User: The target is a bacterial SET domain-containing protein-lysine N-methyltransferase.

Target sequence: MQRESDSYLTPKAESRRKPNGQMGIFAREPIARDEIVAVWGGEILTRAELEQLPERYQQYTMQVEEDFFLGGLGEDATNYFNHSCDPNVGLEGQMVLRALRNIAPEEEICFDYATCDGSAYDEFECHCGAPSCRKRVTGNDWRIPELWEKYRGYFLPYLQRRIDRLKP

Starting nanobody, numbered sequentially along the chain: QLQLVESGGGLVQAGGSLRLSCTASGSRNIMGWFRQGPGKEREFVAVIRLSDGKLYYVDSVKGRFTISRDNAKNTLYLQMNSLKSEDTAVYYCAAADNYQGLYAYWGKGTRVTVSS

Structure prediction before any mutation:
Amino acid sequence: MQRESDSYLTPKAESRRKPNGQMGIFAREPIARDEIVAVWGGEILTRAELEQLPERYQQYTMQVEEDFFLGGLGEDATNYFNHSCDPNVGLEGQMVLRALRNIAPEEEICFDYATCDGSAYDEFECHCGAPSCRKRVTGNDWRIPELWEKYRGYFLPYLQRRIDRLKP
Amino acid sequence: QLQLVESGGGLVQAGGSLRLSCTASGSRNIMGWFRQGPGKEREFVAVIRLSDGKLYYVDSVKGRFTISRDNAKNTLYLQMNSLKSEDTAVYYCAAADNYQGLYAYWGKGTRVTVSS
Repeated sequence: MQRESDSYLTPKAESRRKPNGQMGIFAREPIARDEIVAVWGGEILTRAELEQLPERYQQYTMQVEEDFFLGGLGEDATNYFNHSCDPNVGLEGQMVLRALRNIAPEEEICFDYATCDGSAYDEFECHCGAPSCRKRVTGNDWRIPELWEKYRGYFLPYLQRRIDRLKP
Repeated sequence: QLQLVESGGGLVQAGGSLRLSCTASGSRNIMGWFRQGPGKEREFVAVIRLSDGKLYYVDSVKGRFTISRDNAKNTLYLQMNSLKSEDTAVYYCAAADNYQGLYAYWGKGTRVTVSS
């Protein structure tokens, strides 16, 4: 069987266009806590290669190491997971999105970019609407101590190493 | 702005039944019940999609709870049978729309306590 994508997305979810014109991933039916929602594949890019991409494609990458990025450069629904400061999935290990709680039908599926982004390549004003909203997503959010317990087990390894060096 | 008001909560013995009501000032395609137990995160319980009548339940309540709606009264119901102590929670009525992916409208909640 030949896949159209290097990534997996659960059949319980689908991409949709939001009223603001952005794409997002939405639950079509309930997704239980601990279910795998997505498994990312794609190409590995150096920072120099990322900087060579047109800006519109840079948003479809995820930082995976100090100077390396995972790029979903093809047509792939898994490119459309948005940020939330109150996420319903967590990034487990290097490439797995797993449900942090039961996800109701029709919820947008989001993760916190603080768990993967460790540099300033994708910073923006946040409009997620959560009471805990940070208002701005930055490449330094991994430094926020409250997030270390909140996302225990869900920071990418390179960020967990940075965090461990900050802890006494 | 959609307004949601719950009623019908109370104290009930394990194995008993309660019916919750949510009166809405309007209609949304996606409506449902959520609950928050002591020391727990809020979780969905039951959702109805009005456009096709599909019903969804969290696994722990399947076969015991039934969501329904009276369109004429803009009232959403949750019939809770065979209640267990783990069903003790504040129950919230909530509504979403398909475009924003958020349950944006919430009632103040009604408390259900299940005693053993």

Model: Every structure and binding outcome here is computed, not measured.

User: The first step is Y56->V, replacing a binder tyrosine that rests against target E29, P30 and P105. Is it worth synthesizing for tighter binding?

Model: Yes, binding is predicted to improve, making this the incumbent. Valine keeps only the P105 contact, while binder E41 gains a salt bridge with target R33. The smaller side chain may let the nanobody settle differently.

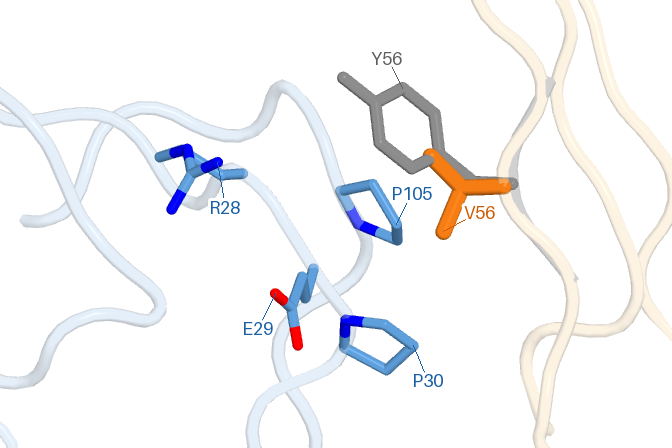
Y56->V near target R28, E29, P30 and P105, with the old binder overlaid on the new pose (old side chain gray, new orange, target blue). In every panel, a dashed line is a polar contact in that particular model; the discussion ignores those that don't recur across predictions.

User: Binder L102 has no steady target contact. True or false: L102->R weakens binding.

Model: False; predicted binding improves, and the swap is kept. Arginine forms a salt bridge with target D86, hydrogen-bonds to the G129 backbone and touches A130. Its reach and charge may help in this pose.

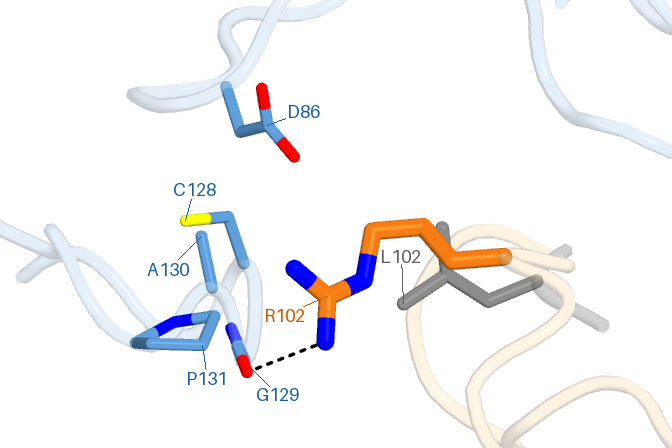
L102->R beside target D86 and C128 through P131.

User: Binder K54 sits near target R16 and R28, both also positive. Might K54->D bind more poorly?

Model: Yes, far poorer binding is expected, so lysine stays. Aspartate finds no steady partner. Removing repulsion sounds helpful, but target E106 is also nearby and may favor a positive neighbor.

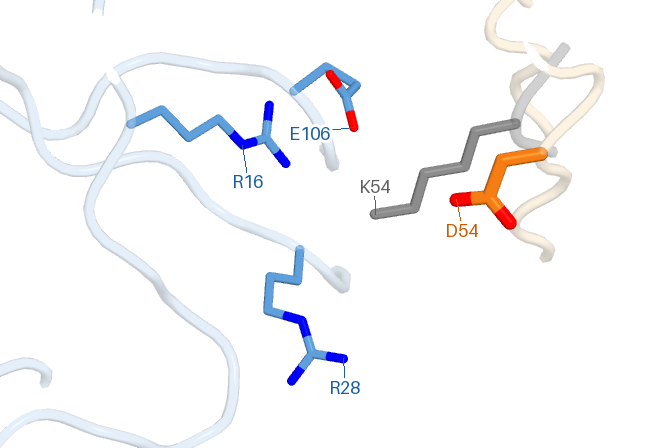
K54->D with target R16, R28 and E106.

User: Binder R49 lies near target R16 and forms a salt bridge with E106. Real talk, is R49->Q bad news?

Model: Yes, predicted binding suffers badly. The variant cannot be placed reliably on the target, plausibly because neutral glutamine cannot replace the charge pairing.

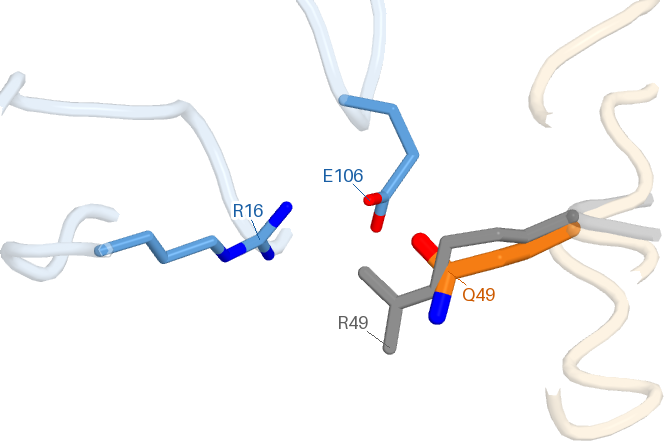
R49->Q with target R16 and E106.

User: Binder G101 only grazes target E106, E107 and E108. How would you rate G101->M?

Model: Very harmful, by prediction. No dependable binding arrangement emerges. Glycine probably lets the backbone approach this target loop, where a side chain would lack room.

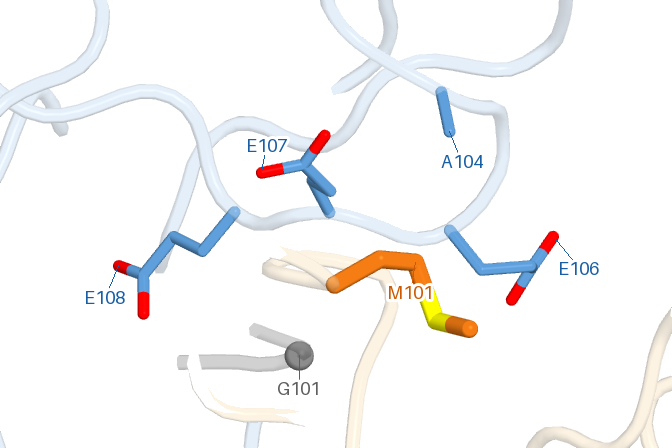
G101->M overlaid on the earlier pose, near target A104 and E106 through E108.

User: Binder Y103 lies against target A104 and E107 and hydrogen-bonds to the P105 backbone. Is Y103->I worth making?

Model: No, it is predicted to bind far worse. Its placement is uncertain. Isoleucine lacks both the broad ring and the hydroxyl, and either loss could matter.

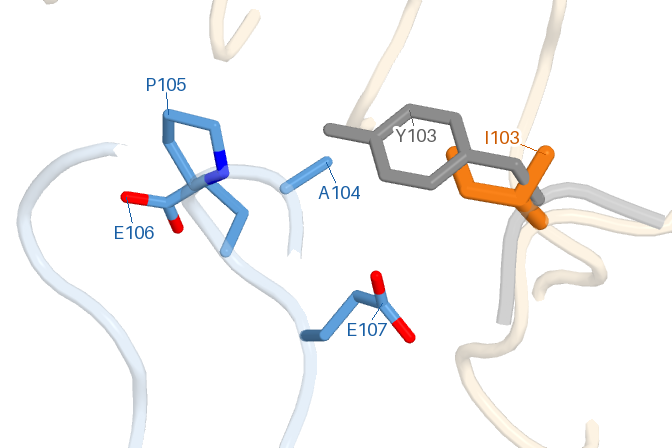
Y103->I overlaid on the earlier pose, beside target A104 through E107.

User: Back to binder G101 and its light touch on target E106 through E108. True or false: G101->R binds less well than the incumbent.

Model: True, far less well in the predictions, with no trustworthy pose. Even a charge complementary to those glutamates fails, which suggests a need for glycine's small size or flexibility.

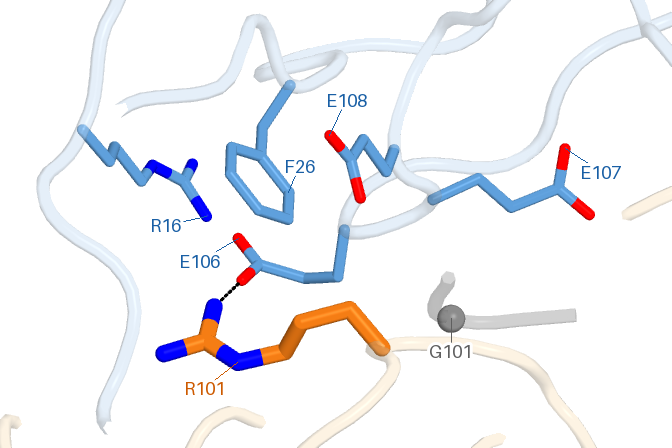
G101->R with target R16, F26 and E106 through E108.

User: Might Y103->V bind more poorly? It replaces the binder tyrosine contacting target A104, P105 and E107.

Model: Yes, much poorer binding is expected. Like isoleucine, valine yields no convincing arrangement, so hydrophobicity alone seems insufficient here.

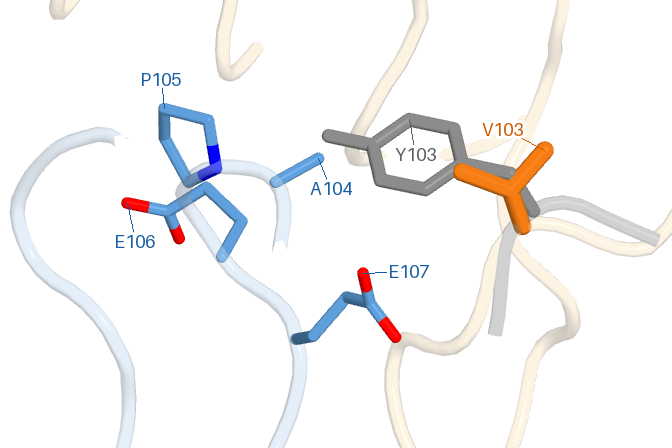
Y103->V overlaid on the earlier pose, beside target A104 through E107.

User: Binder Q100 hydrogen-bonds to target S84 and the backbones of H83 and E108, and touches C110 and C128. Is Q100->K bad news?

Model: Yes, computed binding drops sharply. Lysine merely brushes target E108 and H127 through G129. Glutamine's neutral amide both donates and accepts hydrogen bonds, which probably suits this site better than a charged donor.

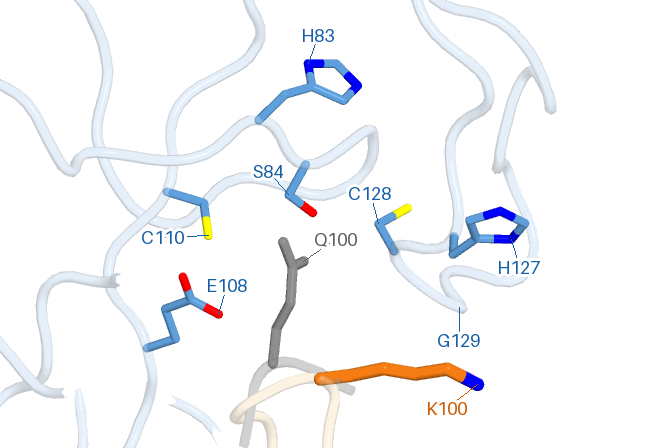
Q100->K among target H83, S84, E108, C110 and H127 through G129.

User: Binder V56 rests on target P105. Rate V56->E.

Model: Strongly harmful, the predictions say, so valine stays. No reliable pose is found. Burying a charge against proline's nonpolar ring is likely costly.

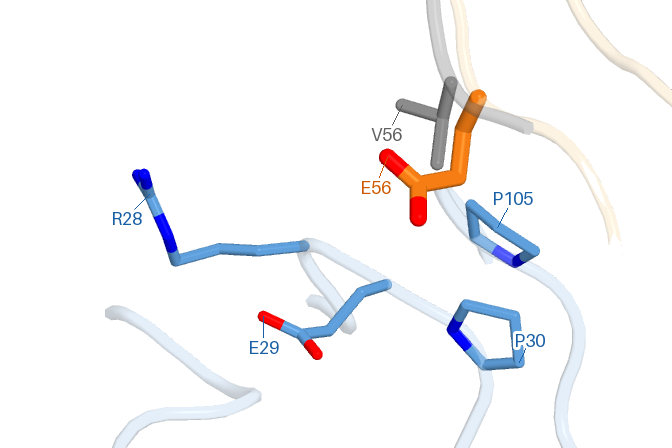
V56->E near target R28, E29, P30 and P105.

User: Binder N98 makes no consistent target contact. Does N98->E merit synthesis?

Model: Yes, it is expected to bind better and becomes the incumbent. Glutamate leans on target P19. Binder Y99 gains a backbone hydrogen bond to target K18 and contact with N20, while binder K54 hydrogen-bonds to the target R28 backbone. The longer side chain may help seat the binder loop.

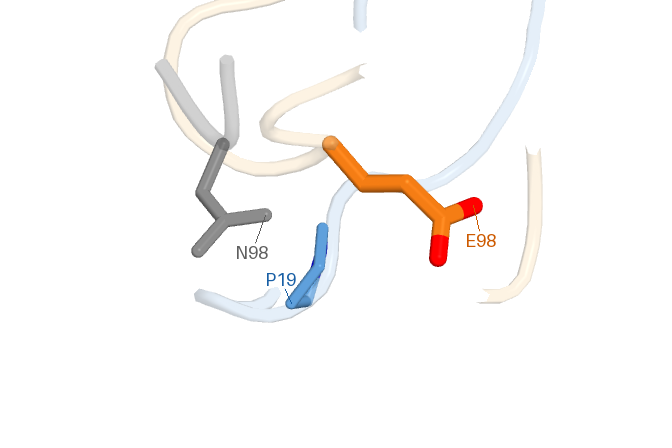
N98->E beside target P19.

User: Binder I30 sits against target E106. True or false: I30->K weakens binding.

Model: True, and the predicted loss is large. Lysine gains a salt bridge and hydrogen bond with target E106 but approaches positive R16. Binder Q100 gains hydrogen bonds, while V47, K54 and E98 lose contacts. Repulsion and rearrangement may outweigh the new bonds.

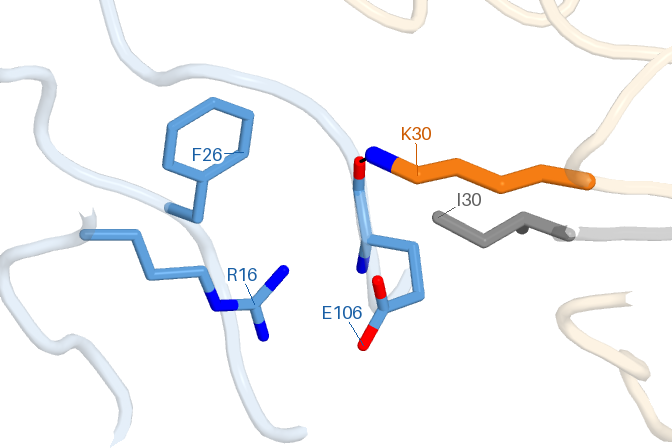
I30->K with target R16, F26 and E106.

User: Might I30->A, trimming that same side chain against target E106, bind more poorly?

Model: Yes, poorer binding is expected. Alanine still touches E106, but binder K54 loses its bond to target R28, and binder Y99 leaves target N20. Isoleucine's bulk may help keep these contacts aligned.

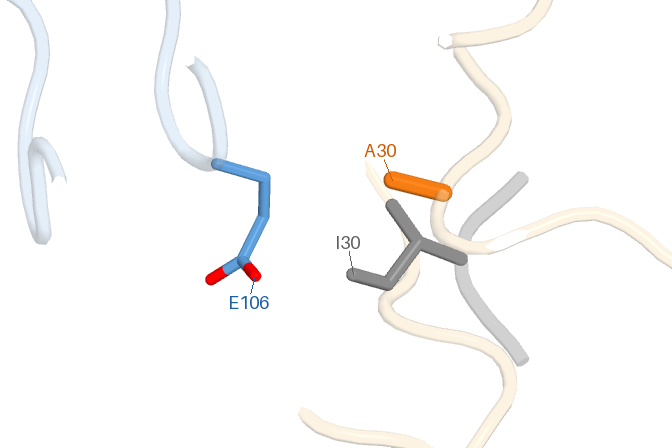
I30->A beside target E106.

User: Binder E98 leans on target P19. Frankly, is E98->D bad news?

Model: Yes, modelled binding suffers, so glutamate stays. Aspartate hardly reaches P19, and other losses include binder Y99's bond to target K18. With charge unchanged, length is the likely issue.

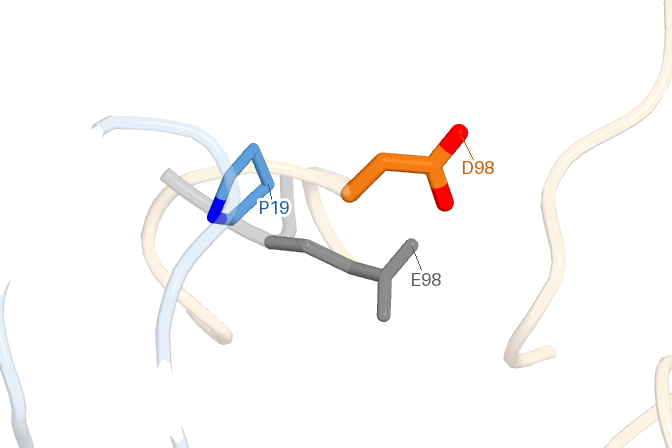
E98->D beside target P19.

User: In the incumbent, binder R102 only skims target C128, G129 and A130. Rate R102->V.

Model: Neutral, by prediction, so the incumbent stands. Valine has no steady contact, and binder Q100 loses touch with target G129. Arginine's earlier bridge to target D86 is already absent, which may explain why it is replaceable now.

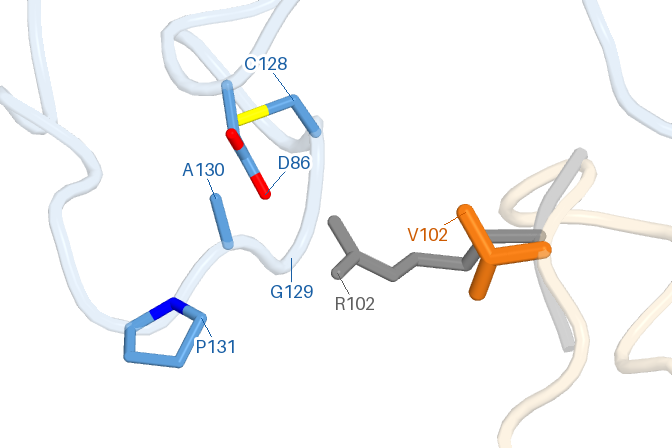
R102->V beside target D86 and C128 through P131.

User: Is I30->M worth synthesizing? It again replaces the binder isoleucine against target E106.

Model: No, it is predicted to bind far worse. Methionine keeps that contact, but binder Y99 and Q100 lose target N20 and G129, respectively. Isoleucine's branched shape may matter, though the contacts do not explain so large a drop.

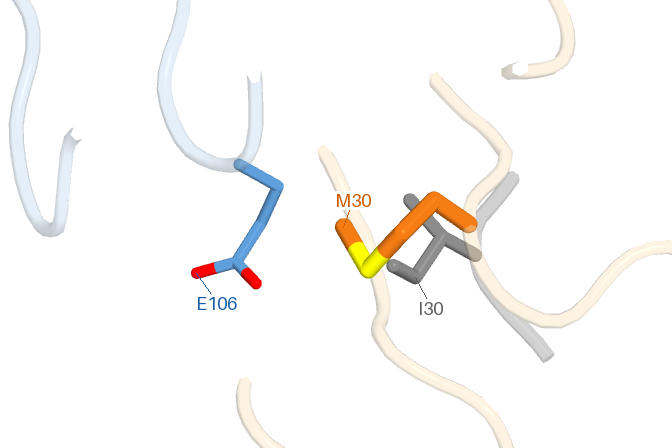
I30->M beside target E106.

User: Which design is best overall?

Model: Y56->V/N98->E/L102->R, which has a confidently modelled interface and is predicted to bind far better than the start.

Its sequence: QLQLVESGGGLVQAGGSLRLSCTASGSRNIMGWFRQGPGKEREFVAVIRLSDGKLVYVDSVKGRFTISRDNAKNTLYLQMNSLKSEDTAVYYCAAADEYQGRYAYWGKGTRVTVSS

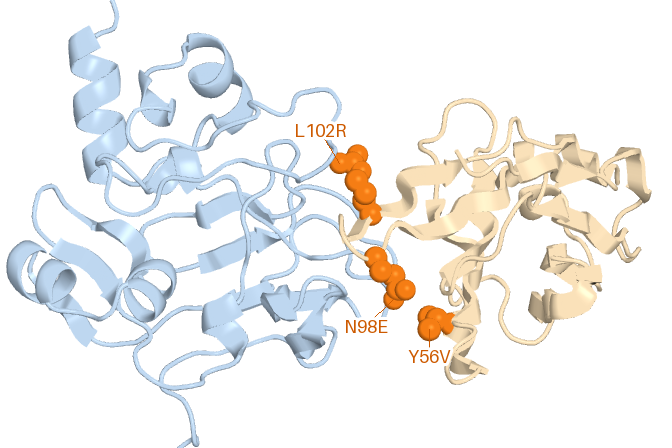
The whole final complex, target pale blue and binder pale orange, with side chains that differ from the start as orange spheres.

User: What does this target want from a binder?

Model: The predictions favor a close fit around the target loop from A104 to E108. Binder F34, F44, V47 and V56 cover the nonpolar patch of target P30, A104 and P105, and at binder position 56 valine beats both tyrosine and glutamate. Binder Y103 supplies a ring and a hydrogen bond, while G101 pairs backbone to backbone with target E108. Around target E106, the preference is for branched I30 and positive R49 and K54 on the binder, both forming salt bridges in the final model.

Beyond that loop, the predictions favor binder E98, long enough to reach target P19, beside Y99 on target K18 and N20, and neutral Q100 against target C128 and G129. Binder position 102 accepts arginine or valine in the final setting.

They argue against bulk at binder position 101, aliphatic replacements at 103, shortening 98, losing the positive charge at 49 or 54, and adding glutamate at 56 or lysine at 100. At position 30, lysine, alanine and methionine all keep touching target E106, yet all are predicted to bind worse than isoleucine.